# Nanobody edits against a bacterial glutaredoxin

Target, bacterial glutaredoxin: MATVEIYASPYCGYCHRAKRLLQDRNIPFEEIDVVMDPKRRQEMVQRAGGAQTVPQVFINGRHIGGSDQLAELDRAGRLQALLDTPENAAGADPA

Starting nanobody, numbered sequentially along the chain: EVQLVESGGGVVQPGGSLRLSCAASGFTGGFPEMYWYRQAAGIERELIASISVRGRADYVDSVKGRFTISRDNSENTMYLQMNSLRAEDTGLYYCAAIPVVPGPGGTALVNKYWGQGTLVTVSS

The predicted pose of the binder on its target:
């Protein structure tokens, strides 16, 4: 099934917004807390092209971006298509 | 620059009380969610209490009912009232802050800042 990962912090309202969007659509996801785990923060920064802010959303290995980018995909009706697309080997930009 | 300075530590008998303070400065977004940690010798720091911007407090079970966290947003100061102190409460007490600074694309920078610690000794 689709792999959805959110690098996040419980202290960030944008992270809650992104998680709520996925929850409202019954999309399962793994939440990765970056404040308490420096190794996972470094992982996020590398996968997100240097971005140090949260949330950073990945769908099937593709870097989507933050809560605004996720909401834009949803509003454009493109979220399900990304979920249905097999894993990419590279960090291609989301559509 | 963000600075956190703890005070109020000292030596106290079992059953006694202490009030710790954490004076904060340098936050661009106001006085954020604040935390108390403690560190006993040979053990990693552990979270013991937190207080949100709006004043909601949370505690670990070992201090519930004995410790009270509070904040004064006009003074940018957090407090920890410690009552019914026990020998196992001995340790270095740190305040911490986790400011949330808005970033691009509906994201935020979330960092953790620490004070230098204040020593509490409960001698039996």

All structures and outcomes here are computed predictions, with no lab measurement behind them.

## Arginine in place of Gly105, aspartate in place of Gly106

Taken together, these binder edits appear to strongly disfavor predicted binding. Both CDR3 glycines hydrogen-bond through their backbones to target Asp68, and Gly106 also to target Ser67. The variant cannot be placed reliably; crowding or repulsion between the aspartates may contribute.

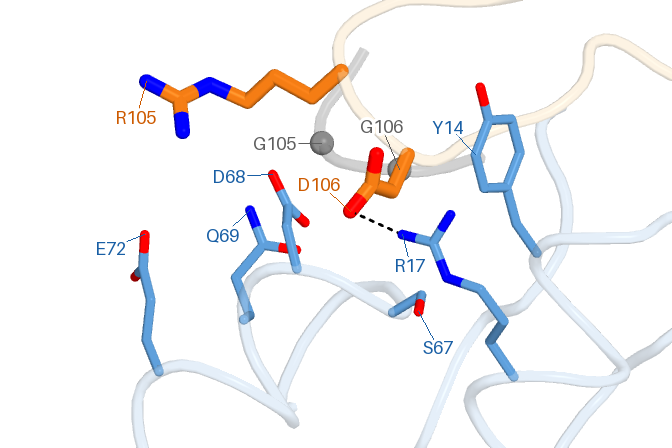
Arg105 and Asp106 near target Ser67 and Asp68, with old side chains gray, new ones orange and target residues blue. Dashes in these pictures mark polar contacts in a single prediction; the description keeps to bonds found in a majority of the models.

## Isoleucine in place of Val53, histidine in place of Gly106

Of the working design and this variant, the better predicted binder is by far the working design. Binder Val53, in CDR2, has no lasting target contact, so suspicion falls on replacing the hydrogen-bonded Gly106, though this step does not separate the edits.

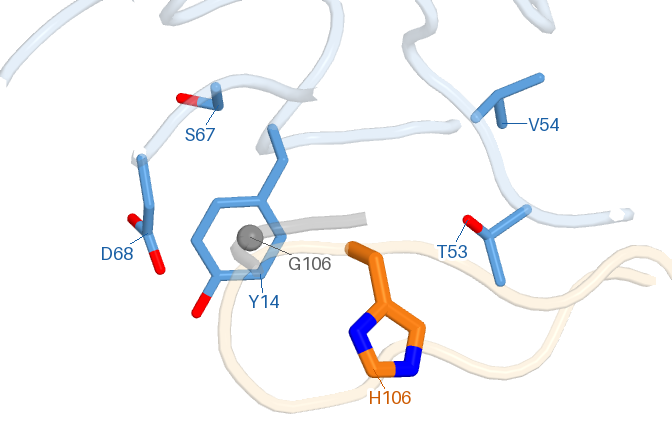
Histidine in place of Gly106, near target Tyr14, Ser67 and Asp68.

## Tyrosine in place of Glu33

This variant is expected to bind more strongly, and it becomes the working design. The CDR1 glutamate only grazes target Tyr11, whereas tyrosine rests on target Val35 and Met36, nonpolar residues that plausibly prefer a ring to a charge.

The binder also shifts. Its Tyr35 and Ile98 leave target Tyr11 for Pro38, and Tyr35 gains a hydrogen bond to the backbone of target Val35. Binder Gly105 loses its bond to target Asp68.

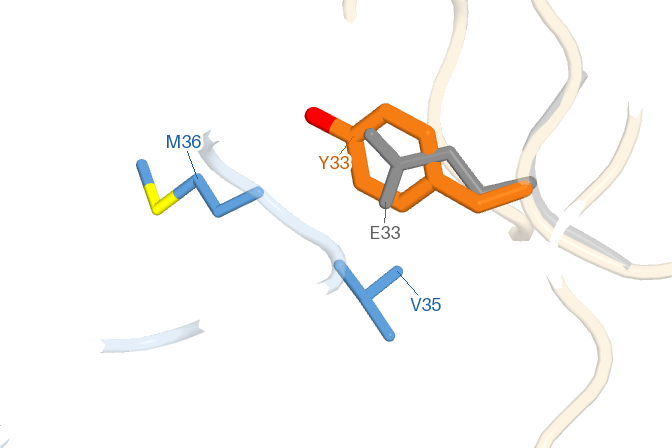
Tyrosine in place of Glu33 beside target Val35 and Met36, with the old binder overlaid on the new pose.

## Tyrosine in place of Val110

Relative to the working design, this variant is predicted to bind far worse. In CDR3, Val110 nestles against target Val34, Thr53 and Val54, while its backbone hydrogen-bonds to target Arg41 and Gln52. Tyrosine yields no dependable arrangement and may be too large here.

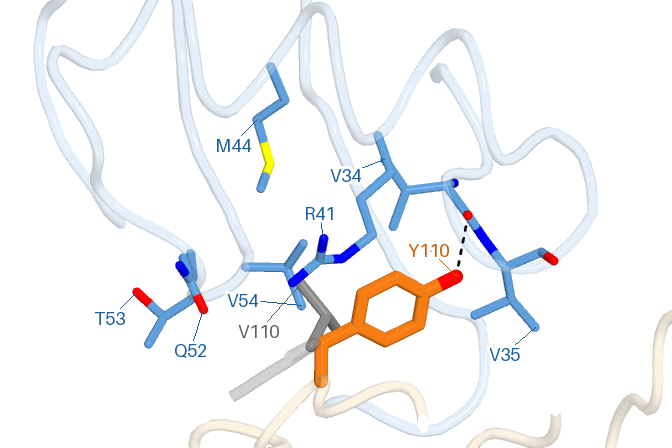
Tyrosine in place of Val110, among target Val34, Arg41, Thr53 and Val54.

## Asparagine in place of Asp58, histidine in place of Gly106

As a pair, these edits appear to weaken modelled binding greatly. Binder Asp58, in CDR2, makes no consistent contact, and Gly106 now only brushes target Tyr14, Val54, Pro55 and Ser67. Such faint contacts do not explain the loss.

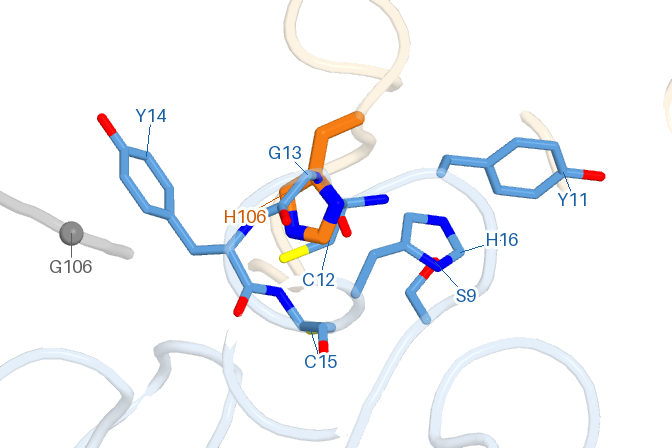
Histidine in place of Gly106, overlaid on the earlier pose near target Tyr11, Cys12 and Tyr14.

## Histidine in place of Gly106, asparagine in place of Ala108

Between this variant and the working design, the prediction heavily favors the working design. Binder Ala108 lies against target Cys12 and pairs backbones with target Val54. A larger, polar asparagine could disturb that fit, but its effect is entangled with the histidine's.

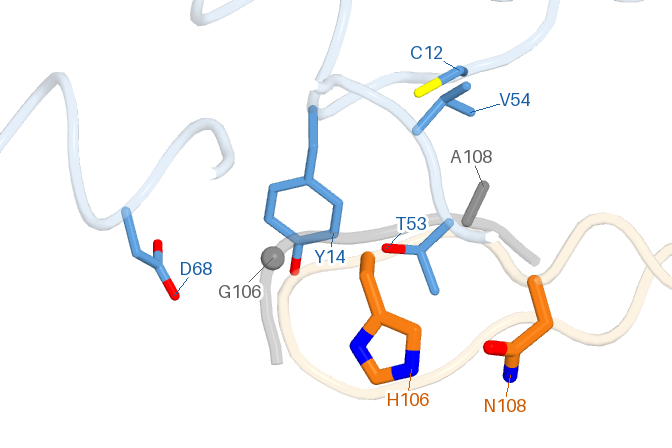
The His106 and Asn108 edits near target Cys12, Tyr14 and Val54.

## Histidine in place of Gly106

This variant is expected to bind much more weakly than the working design. Histidine alone, replacing a glycine at the edge of contact, leaves the binder's position uncertain. It could therefore account for the previous two losses, perhaps because the loop as it stands cannot accommodate the ring.

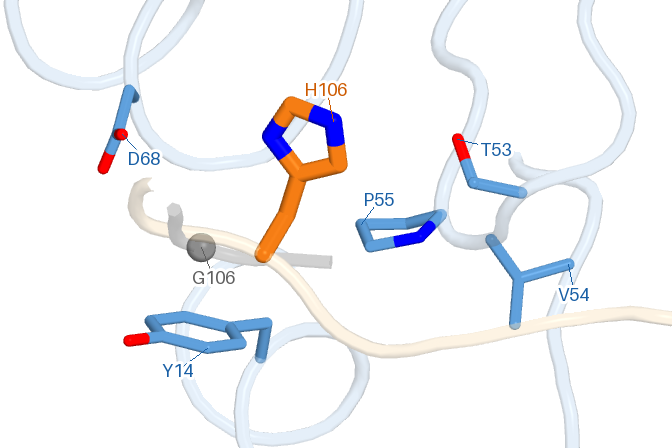
Histidine in place of Gly106, near target Tyr14, Pro55 and Asp68.

## Serine in place of Gly106, glutamine in place of Lys112

Relative to the working design, this pair is predicted to bind better, and both edits carry forward. Two marginal CDR3 positions now engage: Ser106 leans on target Tyr14 and hydrogen-bonds to target Asp68, while Gln112 lies against target Arg41. Adding a hydroxyl and removing a positive charge near arginine could each help.

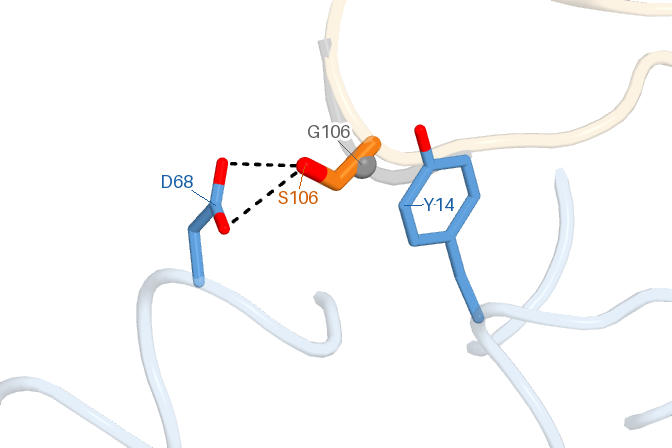
Serine in place of Gly106, beside target Tyr14 and Asp68.

## Tyrosine in place of Val100, alanine in place of Val110

Together, these edits appear to sharply disfavor predicted binding. Binder Val100 contacts target Tyr11, and Val110 contacts target Val34 and Val54. Tyrosine may crowd the first site, or alanine underfill the second; no trustworthy structure distinguishes these possibilities.

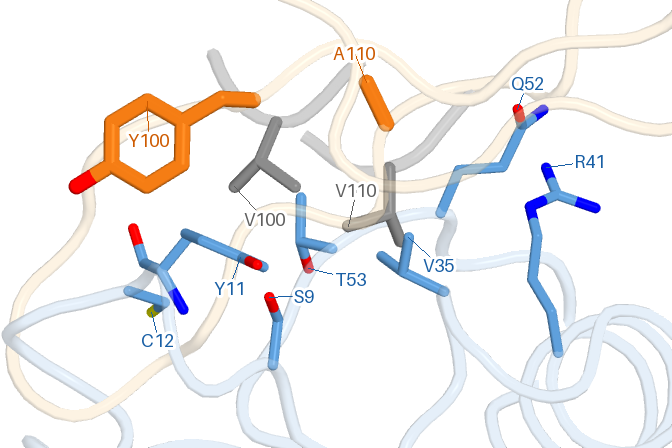
The Tyr100 and Ala110 edits, overlaid on the earlier pose near target Tyr11, Val35 and Arg41.

## Asparagine in place of Leu109

Of this variant and the working design, neither is the better predicted binder, so leucine stays. Leu109 rests on target Thr53, whereas asparagine only skims target Gln52 and Thr53. Binder Ile98 also loses contact with target Pro38. Neither lost contact seems essential.

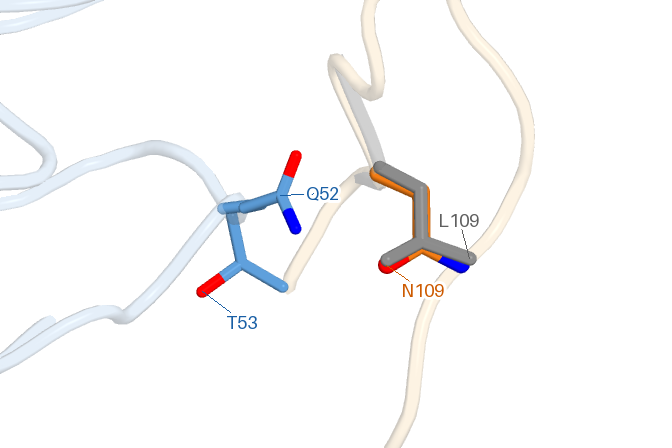
Asparagine in place of Leu109, beside target Gln52 and Thr53.

## Phenylalanine in place of Pro32, leucine in place of Val110

Much weaker binding is expected from this variant than from the working design. Pro32, in CDR1, sits against target Tyr11 and Val35, and Val110 against target Val34 and Val54. Both edits add bulk at occupied sites, and losing proline may also loosen CDR1.

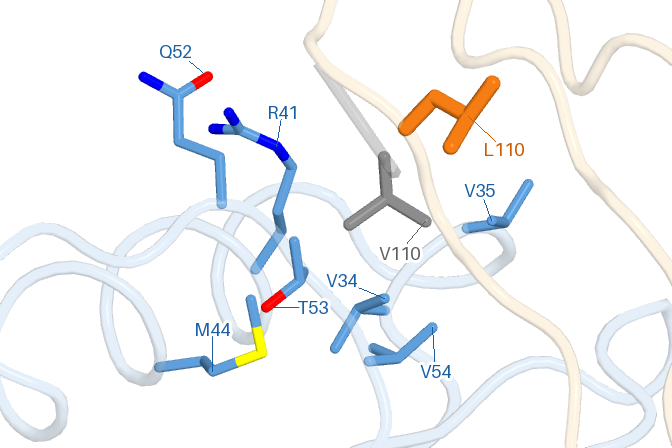
Leucine in place of Val110, overlaid on the earlier pose near target Val34, Arg41 and Val54.

## Methionine in place of Tyr35

Against the working design, this variant is modelled as binding far worse. Binder Tyr35 covers target Pro38 and hydrogen-bonds to the backbone of target Val35. Methionine has neither ring nor hydroxyl, which may be why no convincing complex emerges.

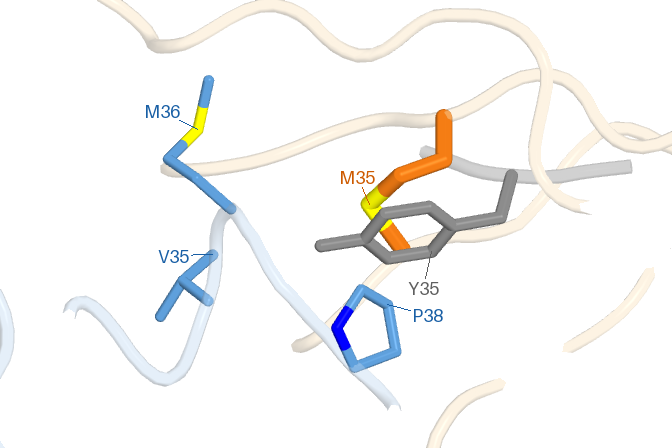
Methionine in place of Tyr35, near target Val35, Met36 and Pro38.

## Histidine in place of Ser106, asparagine in place of Leu109

Taken together, these edits appear to favor predicted binding, and both enter the working design. His106 keeps serine's contact with target Tyr14 and hydrogen bond to target Asp68, and adds packing against that aspartate. Asn109 again makes little contact, and binder Ile98 leaves target Pro38.

Since Asn109 alone is neutral, histidine probably supplies the gain. Its earlier losses come with Leu109 and Lys112 present, suggesting that its fit depends on the rest of CDR3.

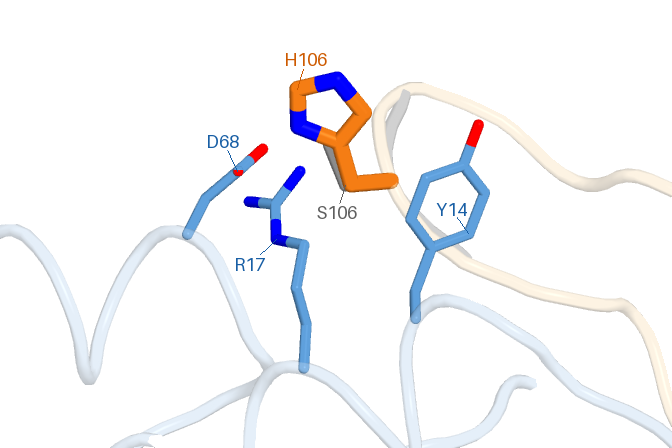
Histidine in place of Ser106, beside target Tyr14, Arg17 and Asp68.

## Leucine in place of Ile98, aspartate in place of Asn109

The working design is much the better predicted binder of the two. Its Ile98 contacts target Val35 and Arg41, while Asn109 grazes target Gln52 and Thr53. Altered branching or the new charge could be responsible, but the variant's placement is too uncertain to tell.

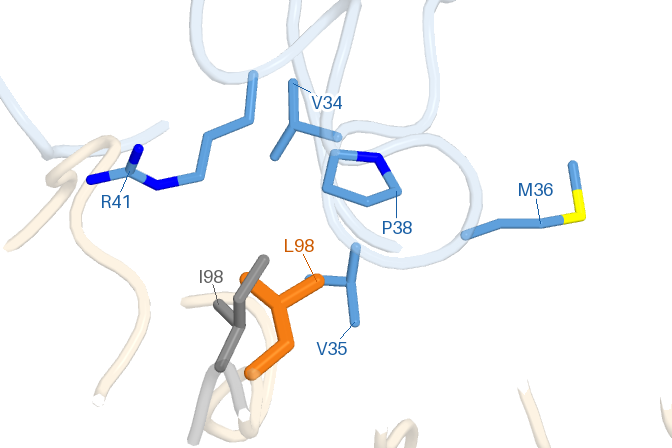
Leucine in place of Ile98, overlaid on the earlier pose near target Val35, Pro38 and Arg41.

## Leucine in place of Ala108

This variant is expected to bind far more weakly than the working design. Leucine preserves the contact with target Cys12 and the backbone bond to target Val54. Elsewhere, binder Ile98 loses target Arg41, Val100 loses target Tyr11, and Val110 trades packing on target Thr53 for Arg41. The extra bulk seems to displace the surrounding loop.

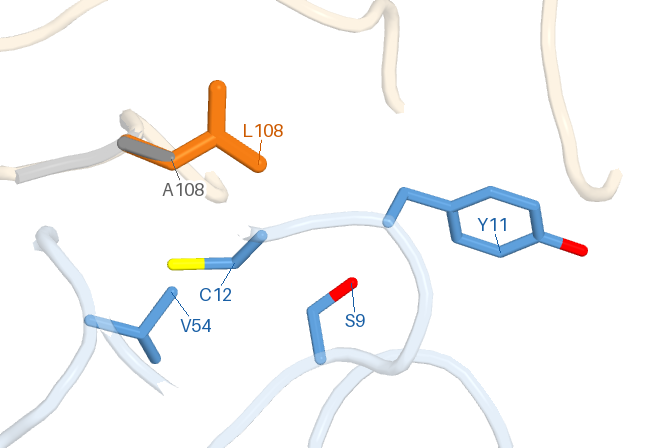
Leucine in place of Ala108, near target Tyr11, Cys12 and Val54.

## Leucine in place of Tyr33

Relative to the working design, predicted binding is far worse. Leucine still touches target Val35 and Met36, but binder Ile98 loses target Arg41. The broader ring may support the interface better, though the contacts hardly explain so large a drop.

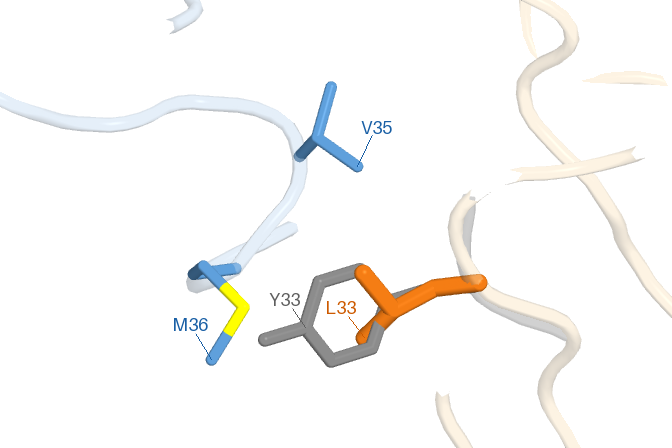
Leucine in place of Tyr33, beside target Val35 and Met36.

## Histidine in place of Asn109, isoleucine in place of Val110

In combination, these edits appear to greatly disfavor modelled binding. Binder Asn109 is only lightly engaged, whereas Val110 fits against target Val34, Thr53 and Val54. Even one extra carbon might crowd that site, but histidine could also be at fault.

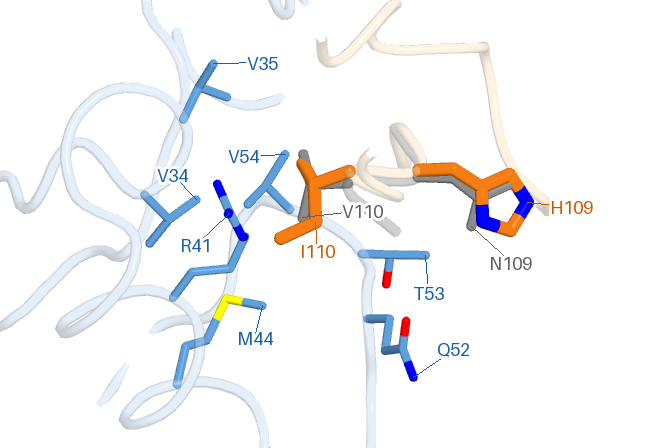
The His109 and Ile110 edits near target Val34, Gln52, Thr53 and Val54.

## Lysine in place of Gly105, phenylalanine in place of Thr107

Of the two, the working design is the better predicted binder by a wide margin. Its Gly105 brushes target Tyr14, and Thr107 rests on target Thr53. Either larger side chain might distort the CDR3 tip, and the variant finds no reliable position.

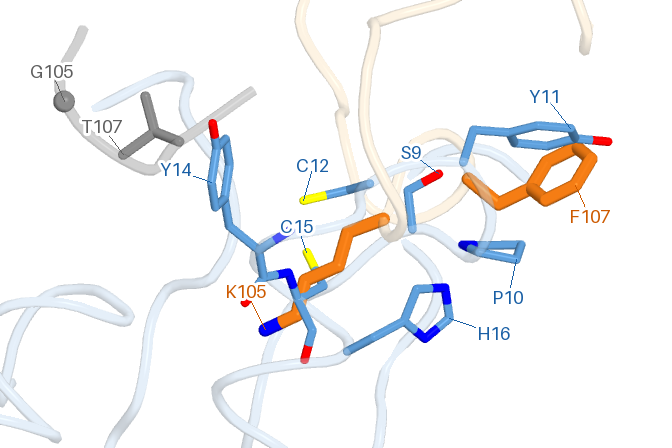
The Lys105 and Phe107 edits, overlaid on the earlier pose near target Tyr11, Cys12 and Tyr14.

## The resulting design

The best design carries Tyr33, His106, Asn109 and Gln112. It is predicted to bind far better than the start, with a confidently modelled interface.

Final sequence: EVQLVESGGGVVQPGGSLRLSCAASGFTGGFPYMYWYRQAAGIERELIASISVRGRADYVDSVKGRFTISRDNSENTMYLQMNSLRAEDTGLYYCAAIPVVPGPGHTANVNQYWGQGTLVTVSS

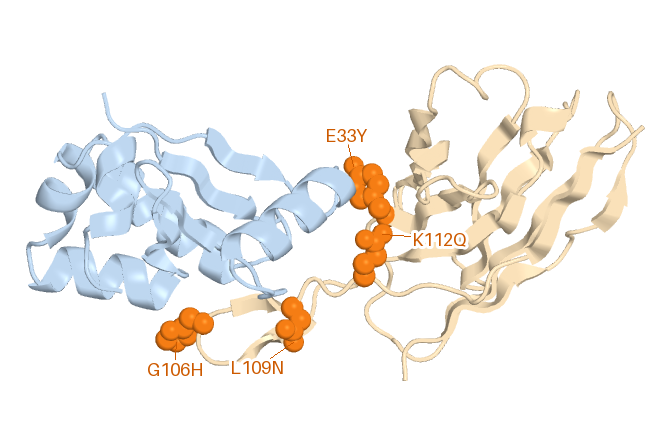
The final complex, with the target pale blue, the binder pale orange and changed side chains as orange spheres.

## What this target wants from a binder

In CDR1, the predictions favor tyrosine at 33 over target Val35 and Met36, and tyrosine at 35 to cover target Pro38 and bond to the nearby backbone. Binder Pro32, Leu47, Ile98 and Val100 add nonpolar packing.

In CDR3, they favor compact side chains where the backbones pair: alanine at 108 by target Cys12, and valine at 110 against target Val34, Thr53 and Val54. Position 106 suits a hydrogen-bond donor that reaches target Asp68 and rests on target Tyr14, although histidine succeeds only in the loop carrying Asn109 and Gln112. Neutral glutamine at 112 sits well beside target Arg41, and 109 accepts leucine or asparagine.

The predictions argue against leucine at 33, methionine at 35 and added bulk at 108 or 110. Every variant replacing Val110 fares badly, but only tyrosine is tested alone, and edits seen only in losing pairs remain individually unresolved.